The target is an HTH merR-type domain-containing protein from Bacteroidota.

Target sequence: MRKYQITNKNRTTDSNLLQALHLLFMEVQQLKKTLQDAIPKENAEVEIRDTEFVKDTVGVSDRTLLRYQNLGLIEVYRRDKSGRKYFRLDDIQRLKRYLSP

Starting minibinder sequence: SNEKKLEKLIKKFEKKVKEMDEEDISPEIIQFIVYSGMILLELAAEINKKIAKKFIKKLKKLAKKVAKYDEELGKVFMKNVKEAEEELNQ

Computed backbone of the complex, before any changes:
């Protein structure tokens, strides 16, 4: 019986790779924000949409969308008084464009 | 500078992509790599078109590798990289 061998089951068995990629992506998002903040925008409105719109548009479940949030692929832009989540439309469109057929 | 930060991030990304060859890669990690690659390309295109064009060559190779794990995502990735290339060449 070989209980000491590392096996791959549902996810990568090397959480170090996932963690390293997450940290790298955080640095990428920081650079993106720096560039966005450096360009003055007048009163350009940020279009936002709720969770149901994201799920319908991207074609994902609640669980998948939560996973994307936890990985940092999309961020909650704002919450209303009831705690309802809203996301930037351009972030939603990137998810759809880059990850969906 | 933003250009130096970008170059450093691209090098880190490329190093992590090479580590893919040595491990079983979950669907979650593949999606993360594709998305990160496209965001980096967007930033590169804004900062320095030469860096973006060089990175595109690397991303096309990566898209072929991604297709070995997830054919449909690899096709989407390649399509988006080629579209970004066309935009840079205008």

All structures here are computed, and every statement about binding is a prediction from a modeled interface, not a measurement.

## Mutant 1: I29E and V76S

Together, I29E and V76S probably impair binding. In the template, the best design so far, Ile29 of helix 2 rests against target Leu17 and Leu18. Glutamate keeps these neighbors, reaches target Leu21 and hydrogen-bonds to the Leu18 backbone, but puts a charge among leucines. In helix 4, serine gives up the contact of binder Val76 with target Pro101. Either loss of hydrophobic character could be responsible.

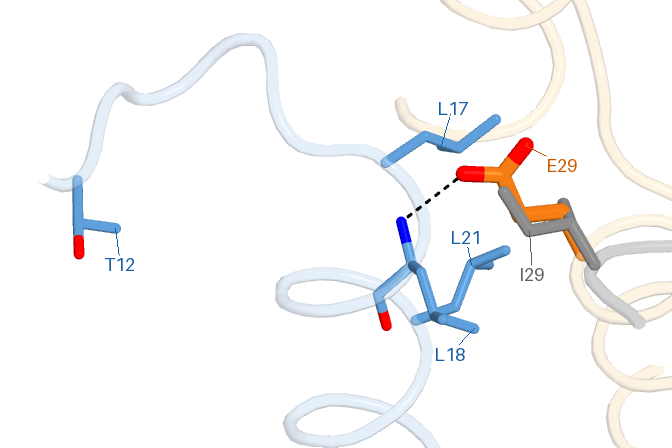
I29E beside target Leu17, Leu18 and Leu21, with the old side chain gray, the new one orange and target residues blue. Each close-up shows one of several predicted models, with close polar atoms joined by dashes; the text goes by what most predictions agree on, which may be fewer bonds.

## Mutant 2: L9Y and N80W

With L9Y and N80W, affinity for the target will probably fall sharply. Binder Leu9, in helix 1, normally fits among target Leu24, Glu27, Val28 and Leu31, while binder Asn80, in helix 4, hydrogen-bonds to target Arg97. The mutant yields no reliable model of the complex. Large rings may overcrowd either site, but their effects cannot be separated.

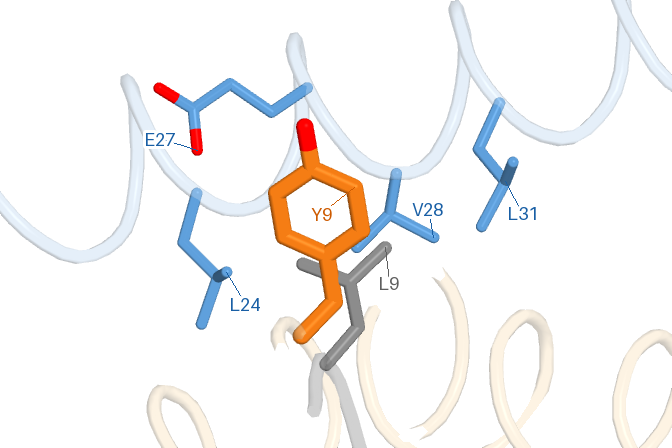
L9Y with target Leu24, Glu27, Val28 and Leu31.

## Mutant 3: E83K

E83K is predicted to leave the interaction essentially undisturbed. Binder Glu83, in helix 4, forms a salt bridge with target Arg97, whereas lysine finds no lasting partner. A hydrogen bond from binder Asn80 to the same arginine also disappears. These polar links apparently contribute little, perhaps because water competes for them.

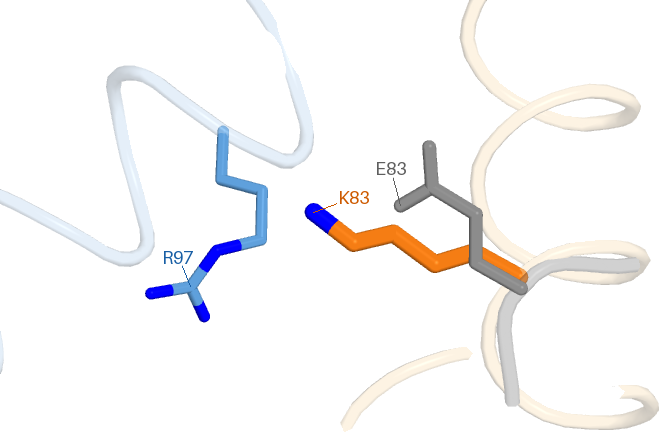
E83K with target Arg97.

## Mutant 4: E23R

For E23R, the computed effect on binding is negligible. Glu23 lies in a binder loop, near the like charge of target Asp14. Arginine removes that potential repulsion but only grazes target Asn10, so the charge reversal brings no firm new contact. The starting design remains the template.

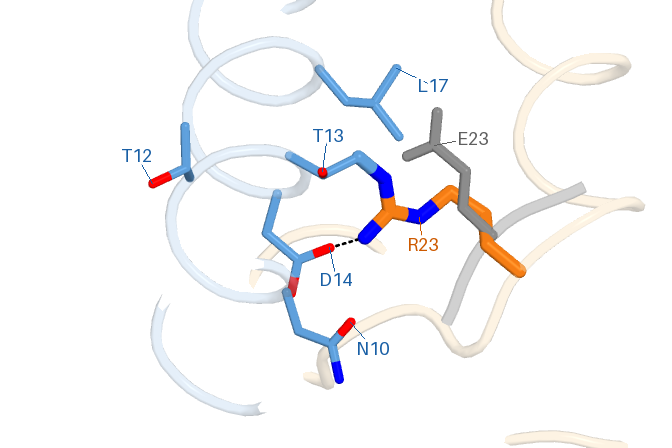
E23R near target Asn10, Asp14 and Leu17.

## Mutant 5: E28W and V76W

The pair E28W and V76W is expected to weaken affinity greatly. In the template, Glu28 of helix 2 lies against target Arg67 and Leu71, and Val76 meets target Pro101. With tryptophan at both positions, the binder cannot be placed on the target with confidence. Excess bulk at one or both sites is a plausible cause.

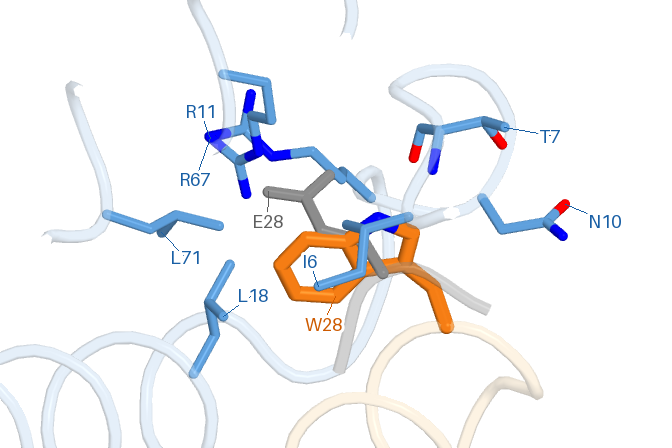
E28W with target Leu18, Arg67 and Leu71.

## Mutant 6: Q31L

Of the template and the Q31L mutant, the better predicted binder is the mutant. Gln31, in binder helix 2, makes only glancing contact with target Arg67, Tyr68 and Leu99. Leucine settles against target Leu73 and Leu99, and the gain likely comes from covering these nonpolar residues with a matching side chain. Elsewhere, binder Glu23 reaches target Leu17, and binder Ile29 reaches target Leu21. This mutant becomes the template.

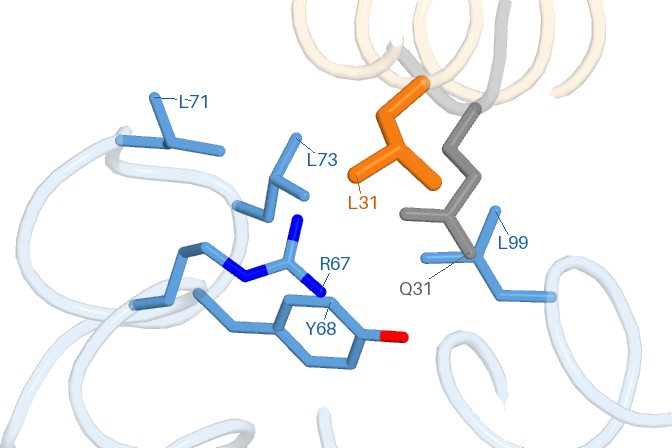
Q31L with target Arg67, Tyr68, Leu73 and Leu99.

## Mutant 7: L31Y

L31Y probably impairs binding. Tyrosine at binder position 31 keeps the contact with target Leu73 but exchanges target Leu99 for Tyr68. The long, flat ring seems less able than a branched aliphatic group to engage both target leucines. Leucine is retained.

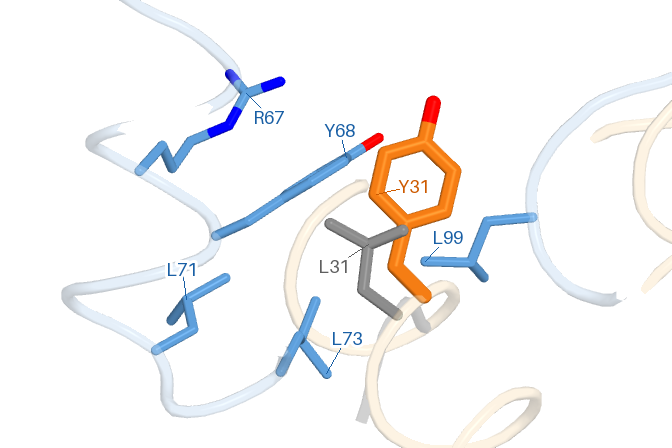
L31Y with target Tyr68, Leu73 and Leu99.

## Mutant 8: Y35H and L43Y

If Y35H and L43Y are made together, affinity will probably drop steeply. Both lie in binder helix 2. Tyr35 is surrounded by target Phe25, Leu73, Arg94, Leu95, Tyr98 and Leu99, while Leu43 meets target Leu31 and Lys32. No dependable binding arrangement emerges for the mutant. The smaller, more polar histidine may underfill the first site, or tyrosine may crowd the second.

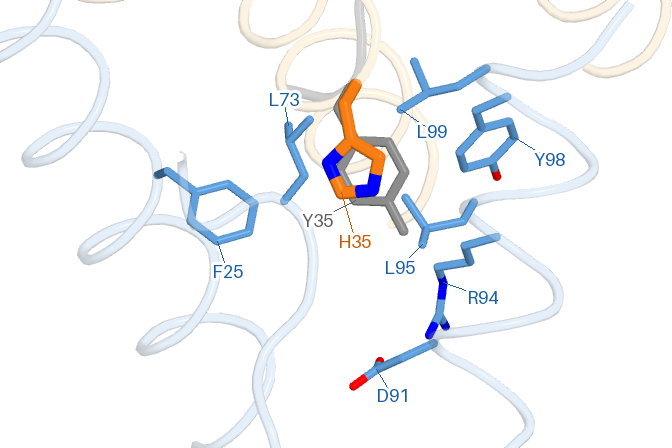
Y35H with target Phe25, Leu73, Arg94, Leu95, Tyr98 and Leu99.

## Mutant 9: E28D

After E28D, the modeled interaction is about as strong as before. The shorter acid keeps the binder's contact with target Leu71 and adds a salt bridge to target Arg67. A new ion pair is evidently not enough by itself, possibly because charged groups must shed water to form it. The template keeps Glu28.

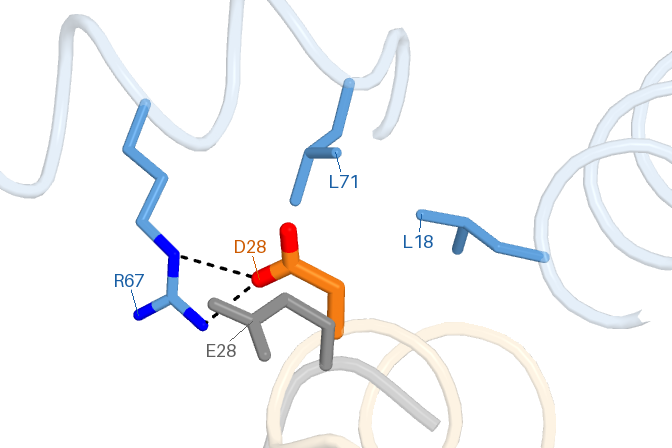
E28D with target Leu18, Arg67 and Leu71.

## Mutant 10: F13Y

Toward this target, F13Y is predicted to have no real effect. Either ring at this position in binder helix 1 leans on target Leu24, and the added hydroxyl gains no hydrogen bond to the target. Binder Lys16 loses touch with target Leu21 at no evident cost.

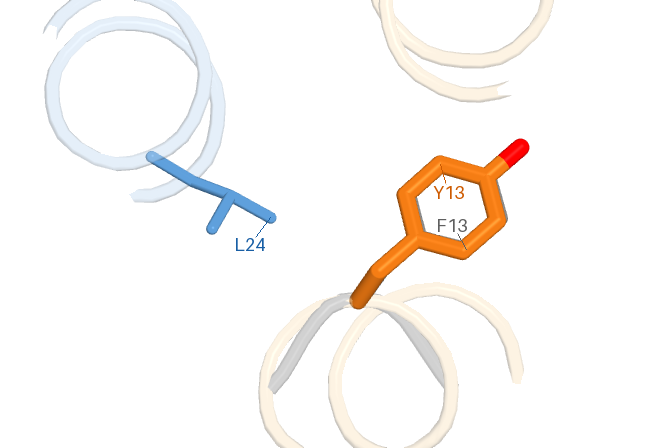
F13Y with target Leu24.

## Mutant 11: K12I and L31F

Combining K12I with L31F weakens the predicted affinity. In binder helix 1, isoleucine preserves the contact of Lys12 with target Leu24 but cannot form its salt bridge to target Glu27. Binder Phe31 behaves like the earlier tyrosine, touching target Tyr68 and Leu73 while losing Leu99. The parallel suggests that the ring itself fits poorly, although the missing salt bridge may also contribute.

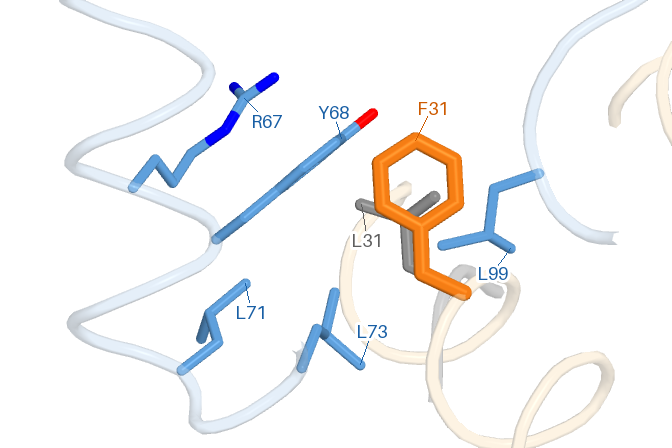
L31F with target Tyr68, Leu73 and Leu99.

## Mutant 12: E28D and I29M

Between the template and the mutant carrying E28D and I29M, the prediction favors the mutant. Binder Asp28 again pairs with target Arg67, and Met29 touches the same target residues as isoleucine did: Leu17, Leu18 and Leu21. Since E28D alone made little difference, methionine probably supplies the gain, by itself or in concert with aspartate. Its flexible, unbranched chain may conform better to the leucines.

Elsewhere, binder Leu31 adds a contact with target Tyr68, and binder Tyr35 gains a hydrogen bond to the backbone of target Leu95. Both substitutions join Q31L in the template.

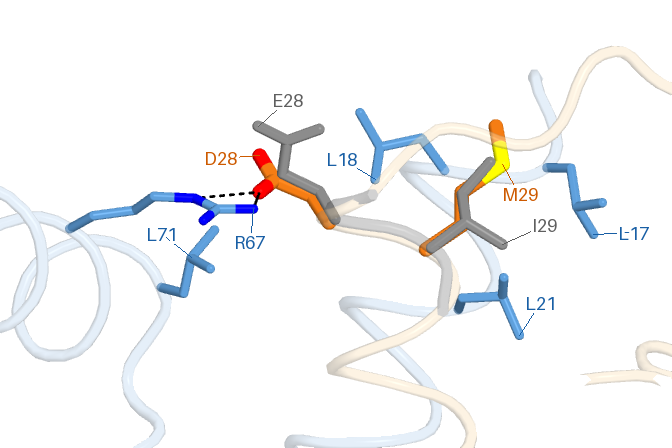
I29M and E28D with target Leu17, Leu18, Leu21, Arg67 and Leu71.

## Mutant 13: E23V and L31P

E23V with L31P probably impairs binding severely. In the binder's loop, valine meets target Thr13 where glutamate met Leu17. Binder Pro31 still touches target Tyr68 and Leu99 but loses Leu73. Proline also lacks the amide hydrogen that a helix needs, so it may distort helix 2. That makes it the likelier cause, though neither substitution is tested alone.

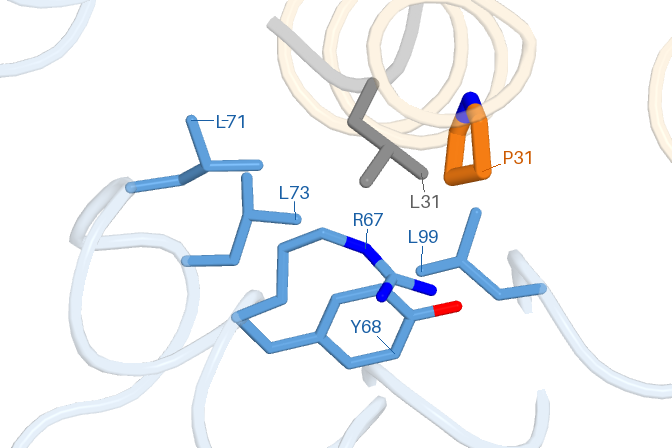
L31P with target Tyr68, Leu73 and Leu99.

## Mutant 14: E19Y and E72K

With E19Y and E72K in place, affinity will probably stay about where it is. Tyrosine in binder helix 1 touches target Leu17, as glutamate did. In helix 4, lysine rests on target Pro101, which glutamate only brushed. Binder Lys16, meanwhile, loses contact with target Leu17. These exchanges appear to be minor or to cancel, and neither substitution is kept.

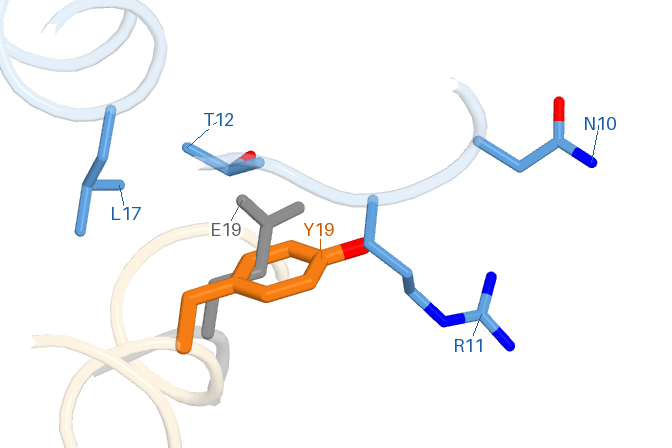
E19Y near target Asn10, Arg11, Thr12 and Leu17.

## Mutant 15: Y35W and N80Y

Y35W and N80Y together are predicted to undermine the interaction badly. Binder Trp35 retains most of the tyrosine's neighbors but loses target Arg94 and the hydrogen bonds to the backbone of target Leu73 and Leu95. Binder Tyr80 gives up the asparagine's hydrogen bond to the backbone of target Arg97. Binder Leu31 and Leu73 also both lose target Leu99. Added bulk may be prying this region apart, but the blame cannot be assigned to one substitution.

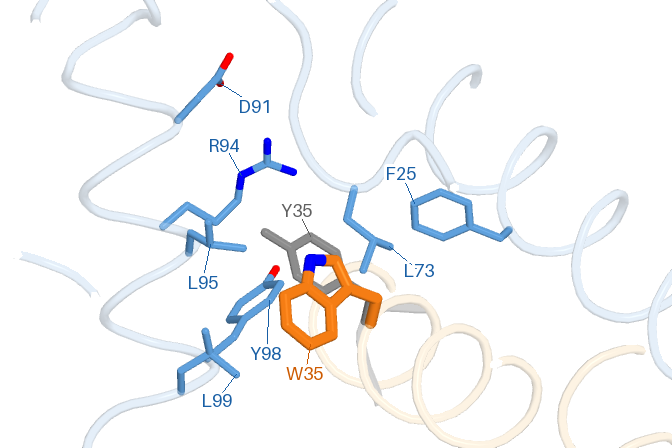
Y35W with target Phe25, Leu73, Arg94, Leu95, Tyr98 and Leu99.

## Mutant 16: F13Y and D28Y

The computed effect of F13Y with D28Y is unfavorable. Binder Tyr13 keeps its contact with target Leu24, and binder Tyr28 lies against target Arg67 and Leu71 without the aspartate's salt bridge. F13Y was neutral on the previous template, so suspicion falls on D28Y. Because forming that bridge brought no gain alone, the ring's bulk may matter as much as the lost charge.

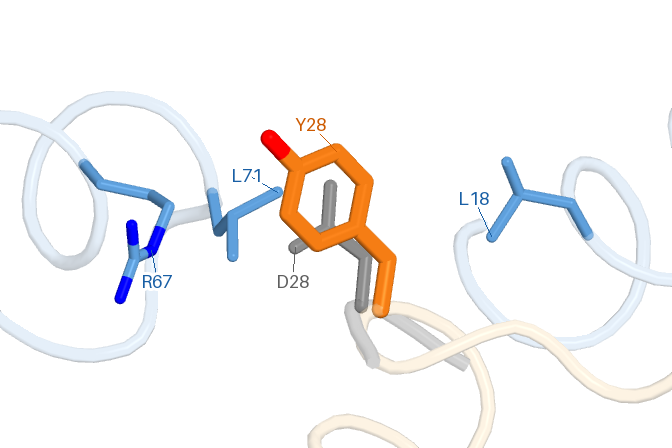
D28Y with target Leu18, Arg67 and Leu71.

## Mutant 17: I39V

I39V is expected to weaken affinity for the target. Valine, in binder helix 2, touches target Val28 and Lys32 just as isoleucine does, so its neighbors do not explain the result. Being one carbon smaller, it may fill the space less snugly. Binder Tyr35 also loses its hydrogen bond to the backbone of target Leu95.

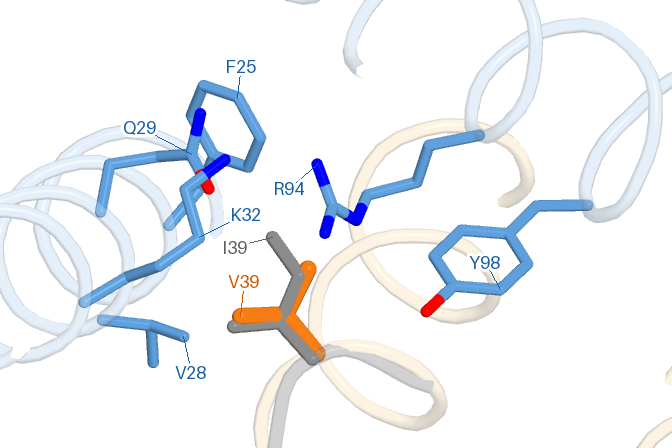
I39V with target Phe25, Val28 and Lys32.

## Mutant 18: K16R

Of the template and the K16R mutant, neither is clearly the better binder in the model. Arginine in binder helix 1 keeps the lysine's contacts with target Leu17 and Ala20 and extends to Leu21, while binder Lys12 slips away from target Leu24. Either long, basic side chain seems adequate, and the template keeps lysine.

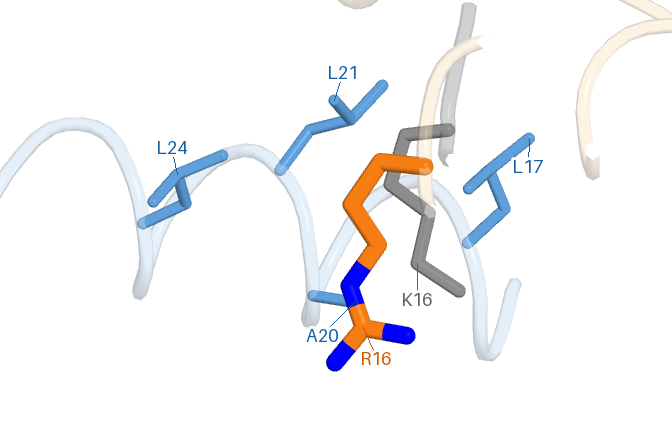
K16R with target Leu17, Ala20, Leu21 and Leu24.

## The resulting design

The best design overall is mutant 12, which carries E28D, I29M and Q31L. Its interface is modeled with confidence, and it is predicted to bind far better than the starting design.

Final sequence: SNEKKLEKLIKKFEKKVKEMDEEDISPDMILFIVYSGMILLELAAEINKKIAKKFIKKLKKLAKKVAKYDEELGKVFMKNVKEAEEELNQ

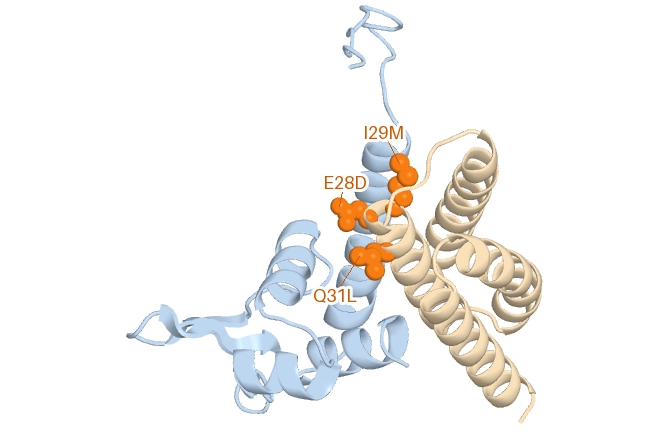
The whole final complex, with the target pale blue, the binder pale orange and side chains that differ from the start as orange spheres.

## What the target asks of a binder

The predictions favor close-fitting nonpolar side chains, mainly on binder helix 2, against the target helix spanning Leu17 to Leu35 and the patch around target Leu73 and Leu99. Binder position 31 does best with leucine, which reaches both leucines of that patch. Position 29 favors methionine, as tested alongside Asp28, and position 39 prefers isoleucine to valine.

Binder Tyr35 is worth preserving for its extensive packing and its hydrogen bonds to the target backbone. Binder Leu9, Leu43, Val76 and Asn80 are also safest left alone, although all these positions are changed only in double mutants. Binder Phe32, never varied, makes broad contact around target Leu21 and Phe25.

Charge appears secondary. Either acid serves at binder position 28, reversal is tolerated at 23 and 83, and conservative substitutions at 13 and 16 change little. The predictions argue against proline in helix 2, a charge at position 29, and large rings at 28, 31, 76 or 80, with the firmest evidence at position 31.